A minibinder for ribosomal protein S6 from Wallemia

The surface that this binder covers on Wallemia ribosomal protein S6 combines a largely nonpolar helix near the start of the chain, part of a second helix, and the edge of a strand. All structures and binding outcomes described here come from computation, and none has been measured.

Target sequence: MSYDAISIIACFFQGQIKMPLYNILCVAAHYPEIAPIRELLKTTTQIINNGGGLIKNVDYWGTQTLPNKMIRHQQIYDKGDYVHMSFLASPPLLKNVNNLLKLDPRVIRWQTTKEKM

Starting binder, 66 residues: MRLVILVEEGDAERVRRDLEYIVRFFRRNGVNVEFREEGDFMILDFDAELERLLRVQEELKREVNQ

In silico complex, binder last:
């Protein structure tokens, strides 16, 4: 039996006690294919896991018309793909996640909130 | 309580086997657990309080460490 799965489960339950829970709501640029959004989720998850965080939920809410047109990286958007993630992470790790989203050209906007314990 | 695991393509079968063992172990200990896959993600839903999950996890560690 691989210890990786057992270790992940153990870390997850212990992490509920030790680490803050954060939520990110991300508005990504709409693409004809799902692959860019799938890669965004994969990359973000990898950064979280590599920093010792653990994913609690990933929801893709789909494409929505934005209530106001948004400008990002000198492009105008009237639609966005909404993605929600919740995860356990240290505050320094959250900073790294925010920096990732800030620099990613696929991300129009994002908002991070901390869940109360 | 949900856990989402990103699994690399080459590890999927091994991780699935391990997770299915873990699911059976938790179920034997009275914890309702659901397991499913969505793309590269494997998802576990544990229907129990954290203290119970911690106790069952300690039992699992003892069983595996023979």
């Amino acid at each position: 039996m691989s210890y990786d799965a057992i270790s992940i489960i153990a870390c997850f339950f212990q992490g509920q006690i030790k680490m803050p829970l954060y939520n990110i709501l991300c508005v990504a640029a709409h693409y004809p294919e799902i692959a860019p959004i799938r890669e965004l989720l994969k990359t973000t998850t990898q950064i979280i896991n590599n920093g010792g965080g653990l994913i609690k939920n990933v929801d893709y809410w789909g494409t929505q018309t934005l209530p106001n047109k948004m400008i990002r990286h000198q492009q105008i958007y009237d639609k966005g793909d909404y993605v929600h993630m919740s995860f356990l992470a240290s505050p320094p790790l959250l900073k790294n996640v925010n920096n990732l989203l800030k620099l990613d050209p696929r991300v129009i906007r994002w908002q991070t909130t901390k869940e109360k314990m | 309580m949900r856990l989402v695991i990103l699994v690399e393509e080459g590890d999927a079968e091994r991780v699935r086997r391990d997770l299915e063992y873990i699911v059976r172990f938790f179920r034997r200990n009275g914890v309702n657990v659901e397991f499913r896959e969505e793309g590269d993600f494997m998802i576990l839903d544990f229907d129990a309080e954290l203290e119970r999950l911690l106790r069952v996890q300690e039992e699992l560690k003892r069983e595996v460490n023979q």

Each variant makes one or more substitutions in the running best, which at first is the starting binder.

What does Leu44→Lys do in the binder's third strand? Computed binding goes down, and leucine stays. Leu44 only grazes target Ile9, and the model cannot place the variant reliably. A charge may be unwelcome beside this nonpolar surface or within the binder's own fold.

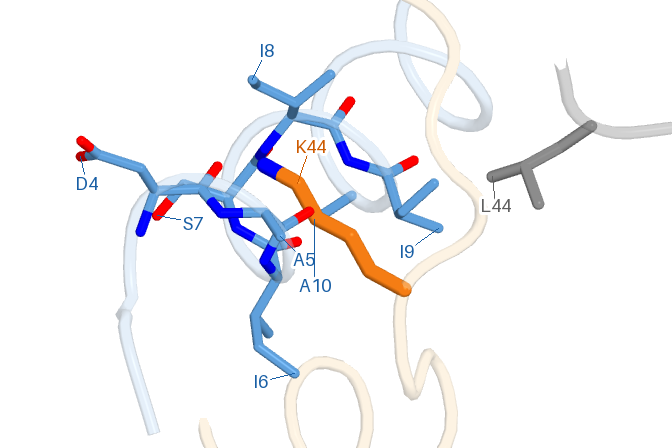
Leu44→Lys is laid onto the earlier pose near target Ile9, with the old side chain gray, the new one orange and target residues blue. The close-ups each come from a single predicted structure, whose polar contacts are dashed; the text goes by what most predictions agree on, which may be fewer bonds.

How does Leu54→Met fare in the binder's second helix? It is predicted to improve binding and becomes the running best. Leucine rests against target Phe13 and Gln14, whereas methionine meets Phe13 and Ile17. The longer, more flexible side chain may fit this hydrophobic patch better.

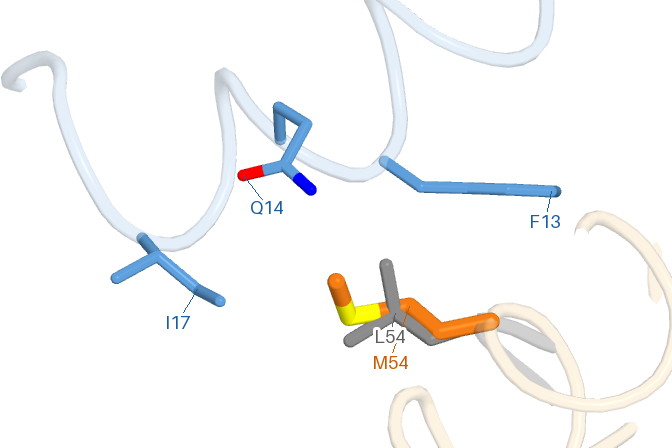
Leu54→Met is shown with target Phe13, Gln14 and Ile17.

What happens when Glu8→Arg, in a loop, accompanies Leu44→Gln? Computed binding falls sharply, and neither is kept. Glu8 lightly brushes target Gln46, and Leu44 lies against target Ile9 in the running best. The variant has no dependable pose. A polar residue at 44 is again a suspect, but the two effects cannot be separated.

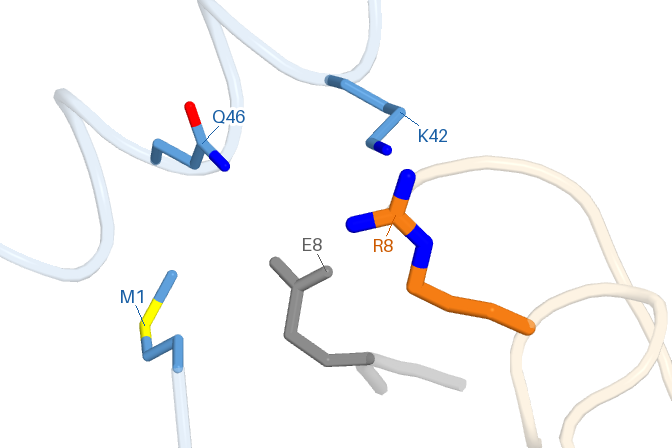
Glu8→Arg is overlaid on the earlier pose with target Met1, Lys42 and Gln46.

What about Arg2→Ser with Leu3→Trp, both in the first strand? This variant is expected to be a much weaker binder and is dropped. Arg2 hydrogen-bonds to target Asn57, while Leu3 sits against target Ile9 and Phe12. Serine may be too short or tryptophan too bulky, but the modelled complex is too uncertain to tell.

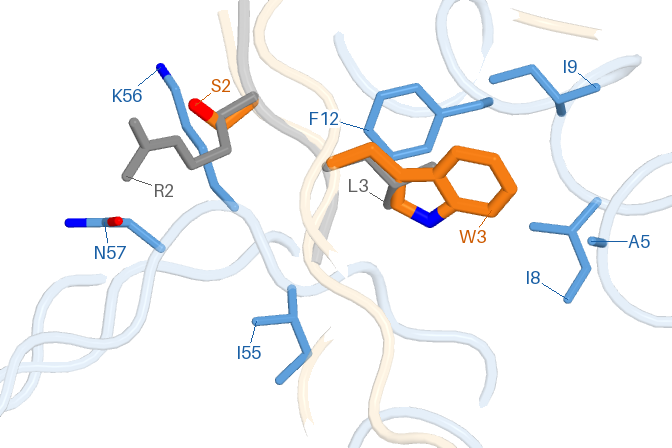
Arg2→Ser and Leu3→Trp appear with target Ile9, Phe12 and Asn57.

Does Glu38→Asp in the second strand make a difference? Computed binding goes up, and the substitution is carried forward. Neither acidic side chain holds a steady contact with the target, and binder Val4 loses its contact with target Asn57. The contacts do not explain this gain.

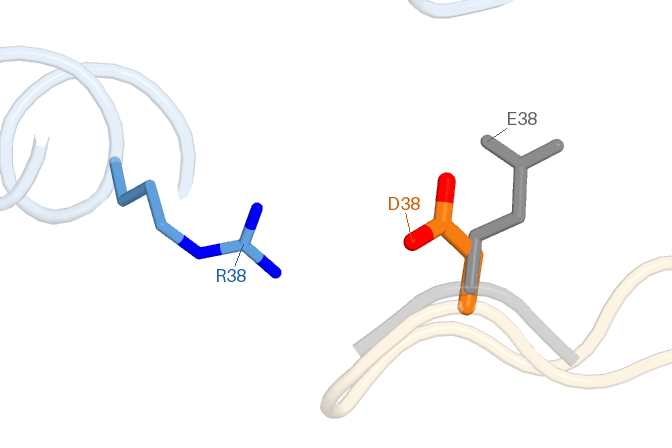
Glu38→Asp is shown with target Arg38.

What follows from Leu53→Thr in the second helix? It is predicted to destabilize the complex greatly, so leucine remains. Leu53 presses against target Phe13, and with threonine the model finds no convincing arrangement. Shorter, more polar and less suited to a helix, threonine probably covers the aromatic ring poorly.

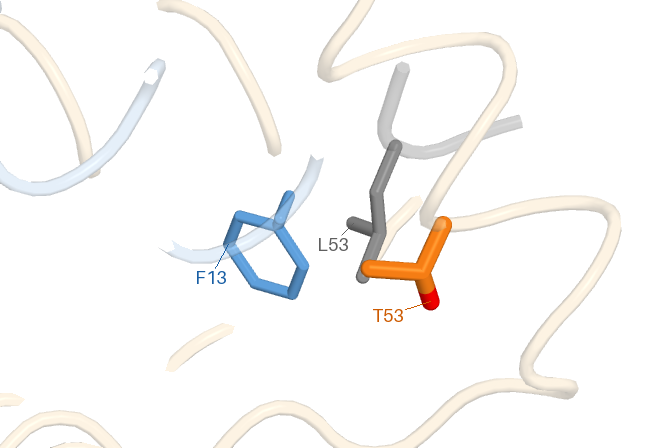
Leu53→Thr is shown beside target Phe13.

How does the binder respond to Met54→Ala? Computed binding drops steeply, and methionine is retained. In the running best it spans target Phe13, Gln14 and Ile17, while the alanine variant cannot be placed with confidence. Taken with leucine, the results suggest that position 54 benefits from nonpolar reach.

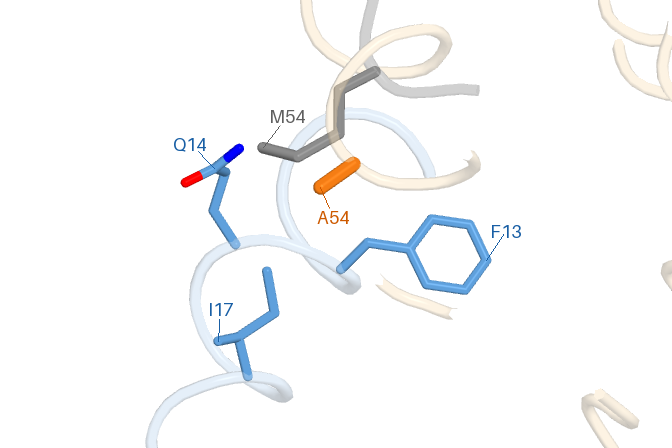
Met54→Ala appears with target Phe13, Gln14 and Ile17.

What is the effect of Phe46→Ser in the third strand? By the model, the variant is far less likely to bind, and it is set aside. Phe46 contacts target Ile9 and Phe13. No reliable pose emerges with serine, which presumably leaves a gap where the ring sits.

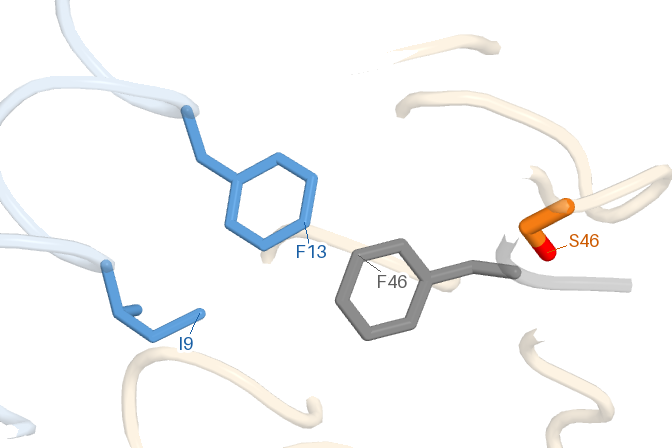
Phe46→Ser is shown with target Ile9 and Phe13.

And Phe46→Glu at the same position? It too is predicted to impair binding severely, so phenylalanine stays. The pose is again uncertain. Glutamate is longer than serine but would bring a charge toward target Ile9 and Phe13, and both results point to a need for hydrophobic bulk.

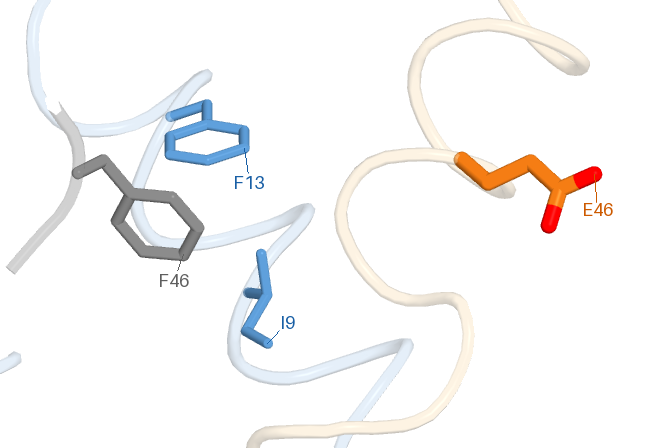
Phe46→Glu is laid onto the earlier pose beside target Ile9 and Phe13.

Where does Lys61→Glu in the second helix lead? It is predicted to stabilize the complex and joins the running best. Lysine skims target Ile6, and glutamate skims both Ile6 and Ala10. Such faint contacts with nonpolar residues offer no clear reason for the charge reversal to help.

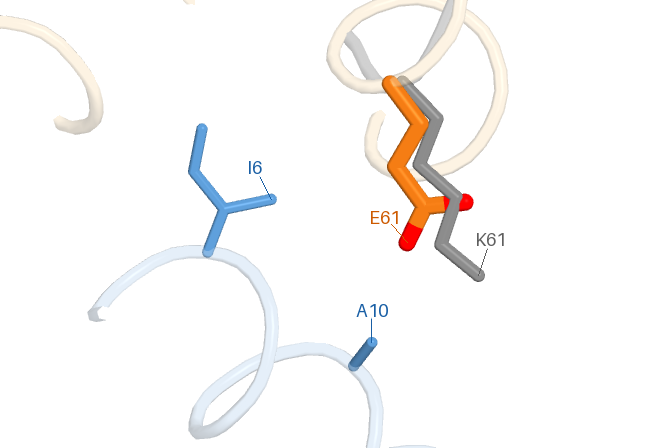
Lys61→Glu appears with target Ile6 and Ala10.

What does Asp40→Trp do in the loop before the third strand? Computed binding goes far down, and aspartate is kept. Asp40 forms a salt bridge with target Lys42, which tryptophan cannot make. The variant has no trustworthy pose, and either the lost charge or the added bulk could be responsible.

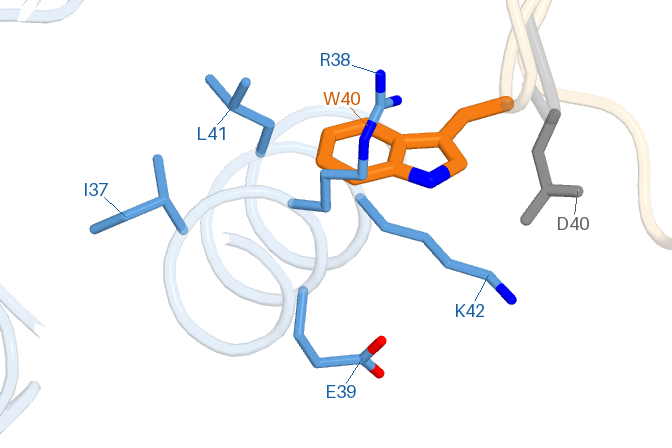
Asp40→Trp is overlaid on the earlier pose near target Arg38 and Lys42.

How do Arg2→Leu and the loop substitution Gly39→Lys fare together? The pair is predicted to impair binding greatly and is discarded. Leu2 lacks arginine's hydrogen bond to target Asn57 and only brushes the nearby surface. Lys39 lies more fully against target Arg38 than glycine does, and binder Val4 regains target Asn57. The lost bond, neighboring positive charges or reduced loop flexibility could outweigh these added contacts.

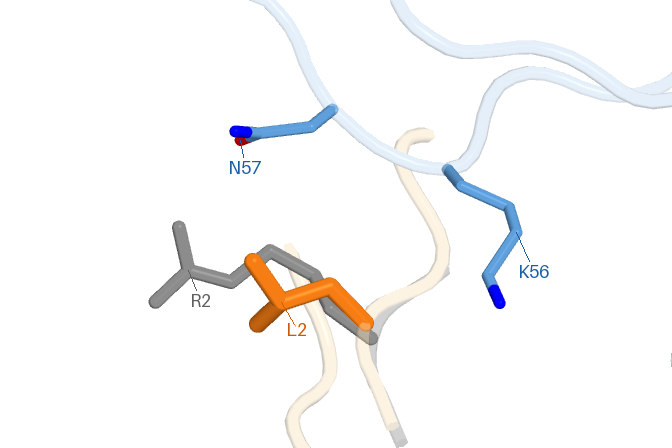
Arg2→Leu is shown with target Lys56 and Asn57.

What comes of Arg2→Gln with Val15→Met in the first helix? The variant is expected to be a stronger binder, and both substitutions are carried forward. Gln2 keeps the hydrogen bond to target Asn57 and adds one to the backbone of target Lys56. Position 15 trades contact with target Tyr3 for Ala5, and binder Val4 regains target Asn57. Glutamine's amide plausibly suits the strand edge, though neither substitution is tested alone.

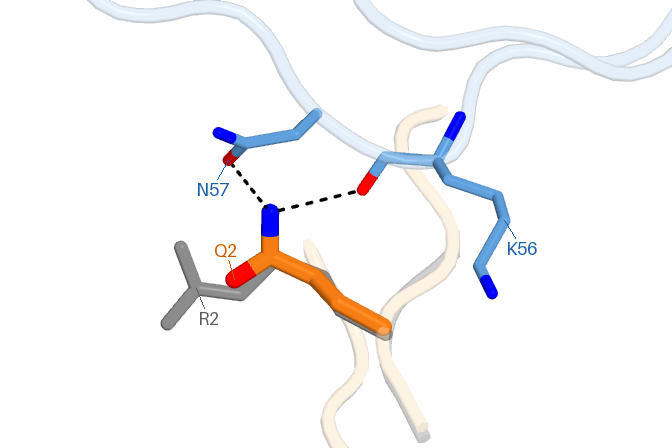
Arg2→Gln is shown with target Lys56 and Asn57.

How does Ile22→Tyr in the first helix compare? Computed binding goes down, so isoleucine stays. Ile22 nestles among target Ala5, Ile6 and Ile9, of which tyrosine keeps only Ile9. Binder Phe46 also loses target Ile9, and binder Gln57 loses target Ala10, suggesting that the larger ring shifts the surrounding interface.

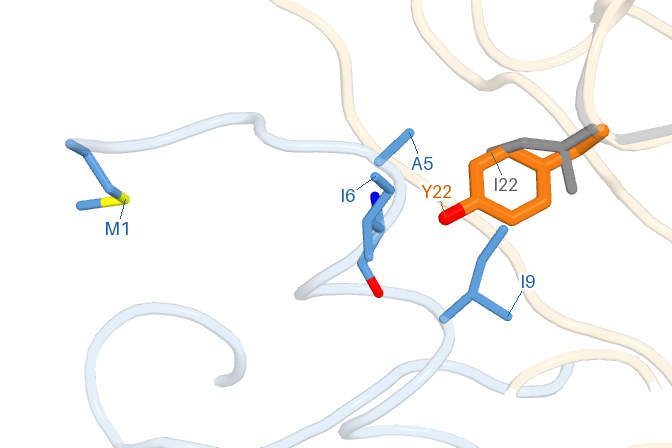
Ile22→Tyr appears with target Ala5, Ile6 and Ile9.

What happens with Phe41→Leu in the third strand? The model makes this variant much less likely to bind, and it is not kept. Phe41 leans on target Thr45, whereas leucine makes no lasting target contact, and binder Phe46 loses target Ile9. Nonpolar character alone seems insufficient without the ring's size and shape.

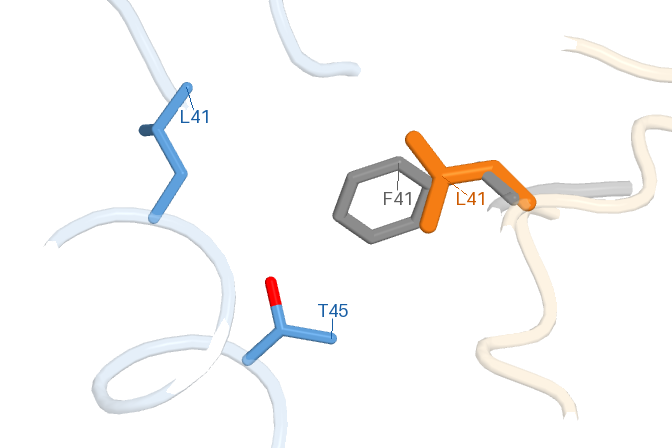
Phe41→Leu is shown with target Leu41 and Thr45.

What about Val4→Leu in the first strand with Asn65→Arg in the second helix? Computed binding is essentially unchanged, and the running best stands. Leu4 keeps valine's backbone hydrogen bond to target Ile55 and its contacts with Ile55 and Asn57, adding target Val58. Binder Leu3 gains target Leu54, while position 65 loses a faint touch on target Tyr3. Binder Met1 and Asp18 also lose packing against target Phe13 and Ser2 respectively, and binder Asp40 loses its salt bridge. The gains and losses may cancel.

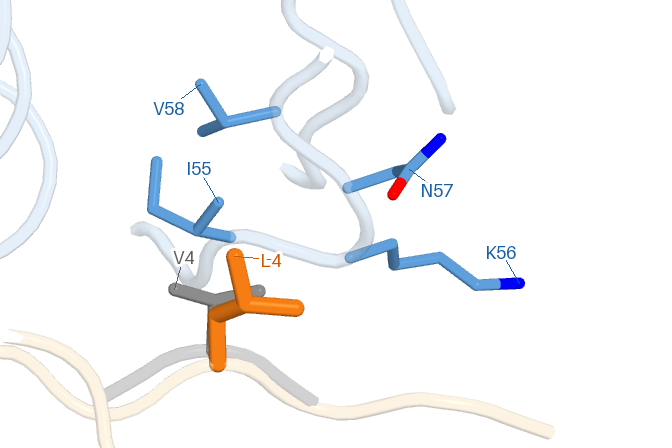
Val4→Leu appears with target Ile55, Asn57 and Val58.

The overall best carries Arg2→Gln, Val15→Met, Glu38→Asp, Leu54→Met and Lys61→Glu. It is expected to be a much stronger binder than the start, and its interface is modelled with confidence.

Final sequence: MQLVILVEEGDAERMRRDLEYIVRFFRRNGVNVEFREDGDFMILDFDAELERLMRVQEELEREVNQ

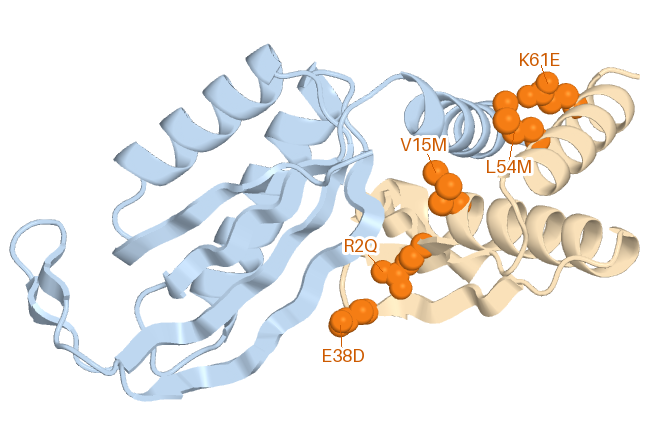
The final complex shows the target in pale blue and the binder in pale orange, with side chains that differ from the start as orange spheres.

Against this target, the predictions favor close hydrophobic cover of the first helix. Around target Ile9, Phe13 and Ile17, that means an aromatic ring at binder position 46, leucines at 44 and 53, and a long nonpolar side chain such as methionine at 54. Binder Leu3 adds to this cover, and isoleucine is preferred to tyrosine at 22. At the target's second helix, they favor binder Phe41 against target Thr45 and binder Asp40 opposite target Lys42, although one variant loses that salt bridge at no net predicted cost.

Along the target strand, the favored design pairs the backbone of binder position 4 with target Ile55 and offers a hydrogen-bonding side chain of sufficient length, such as glutamine, at 2. Binder Asp38 and Glu61 are also preferred, for reasons the contacts leave open. The predictions argue against shrinking the hydrophobic anchors, replacing them with polar or charged residues, or putting large rings where smaller side chains already fit.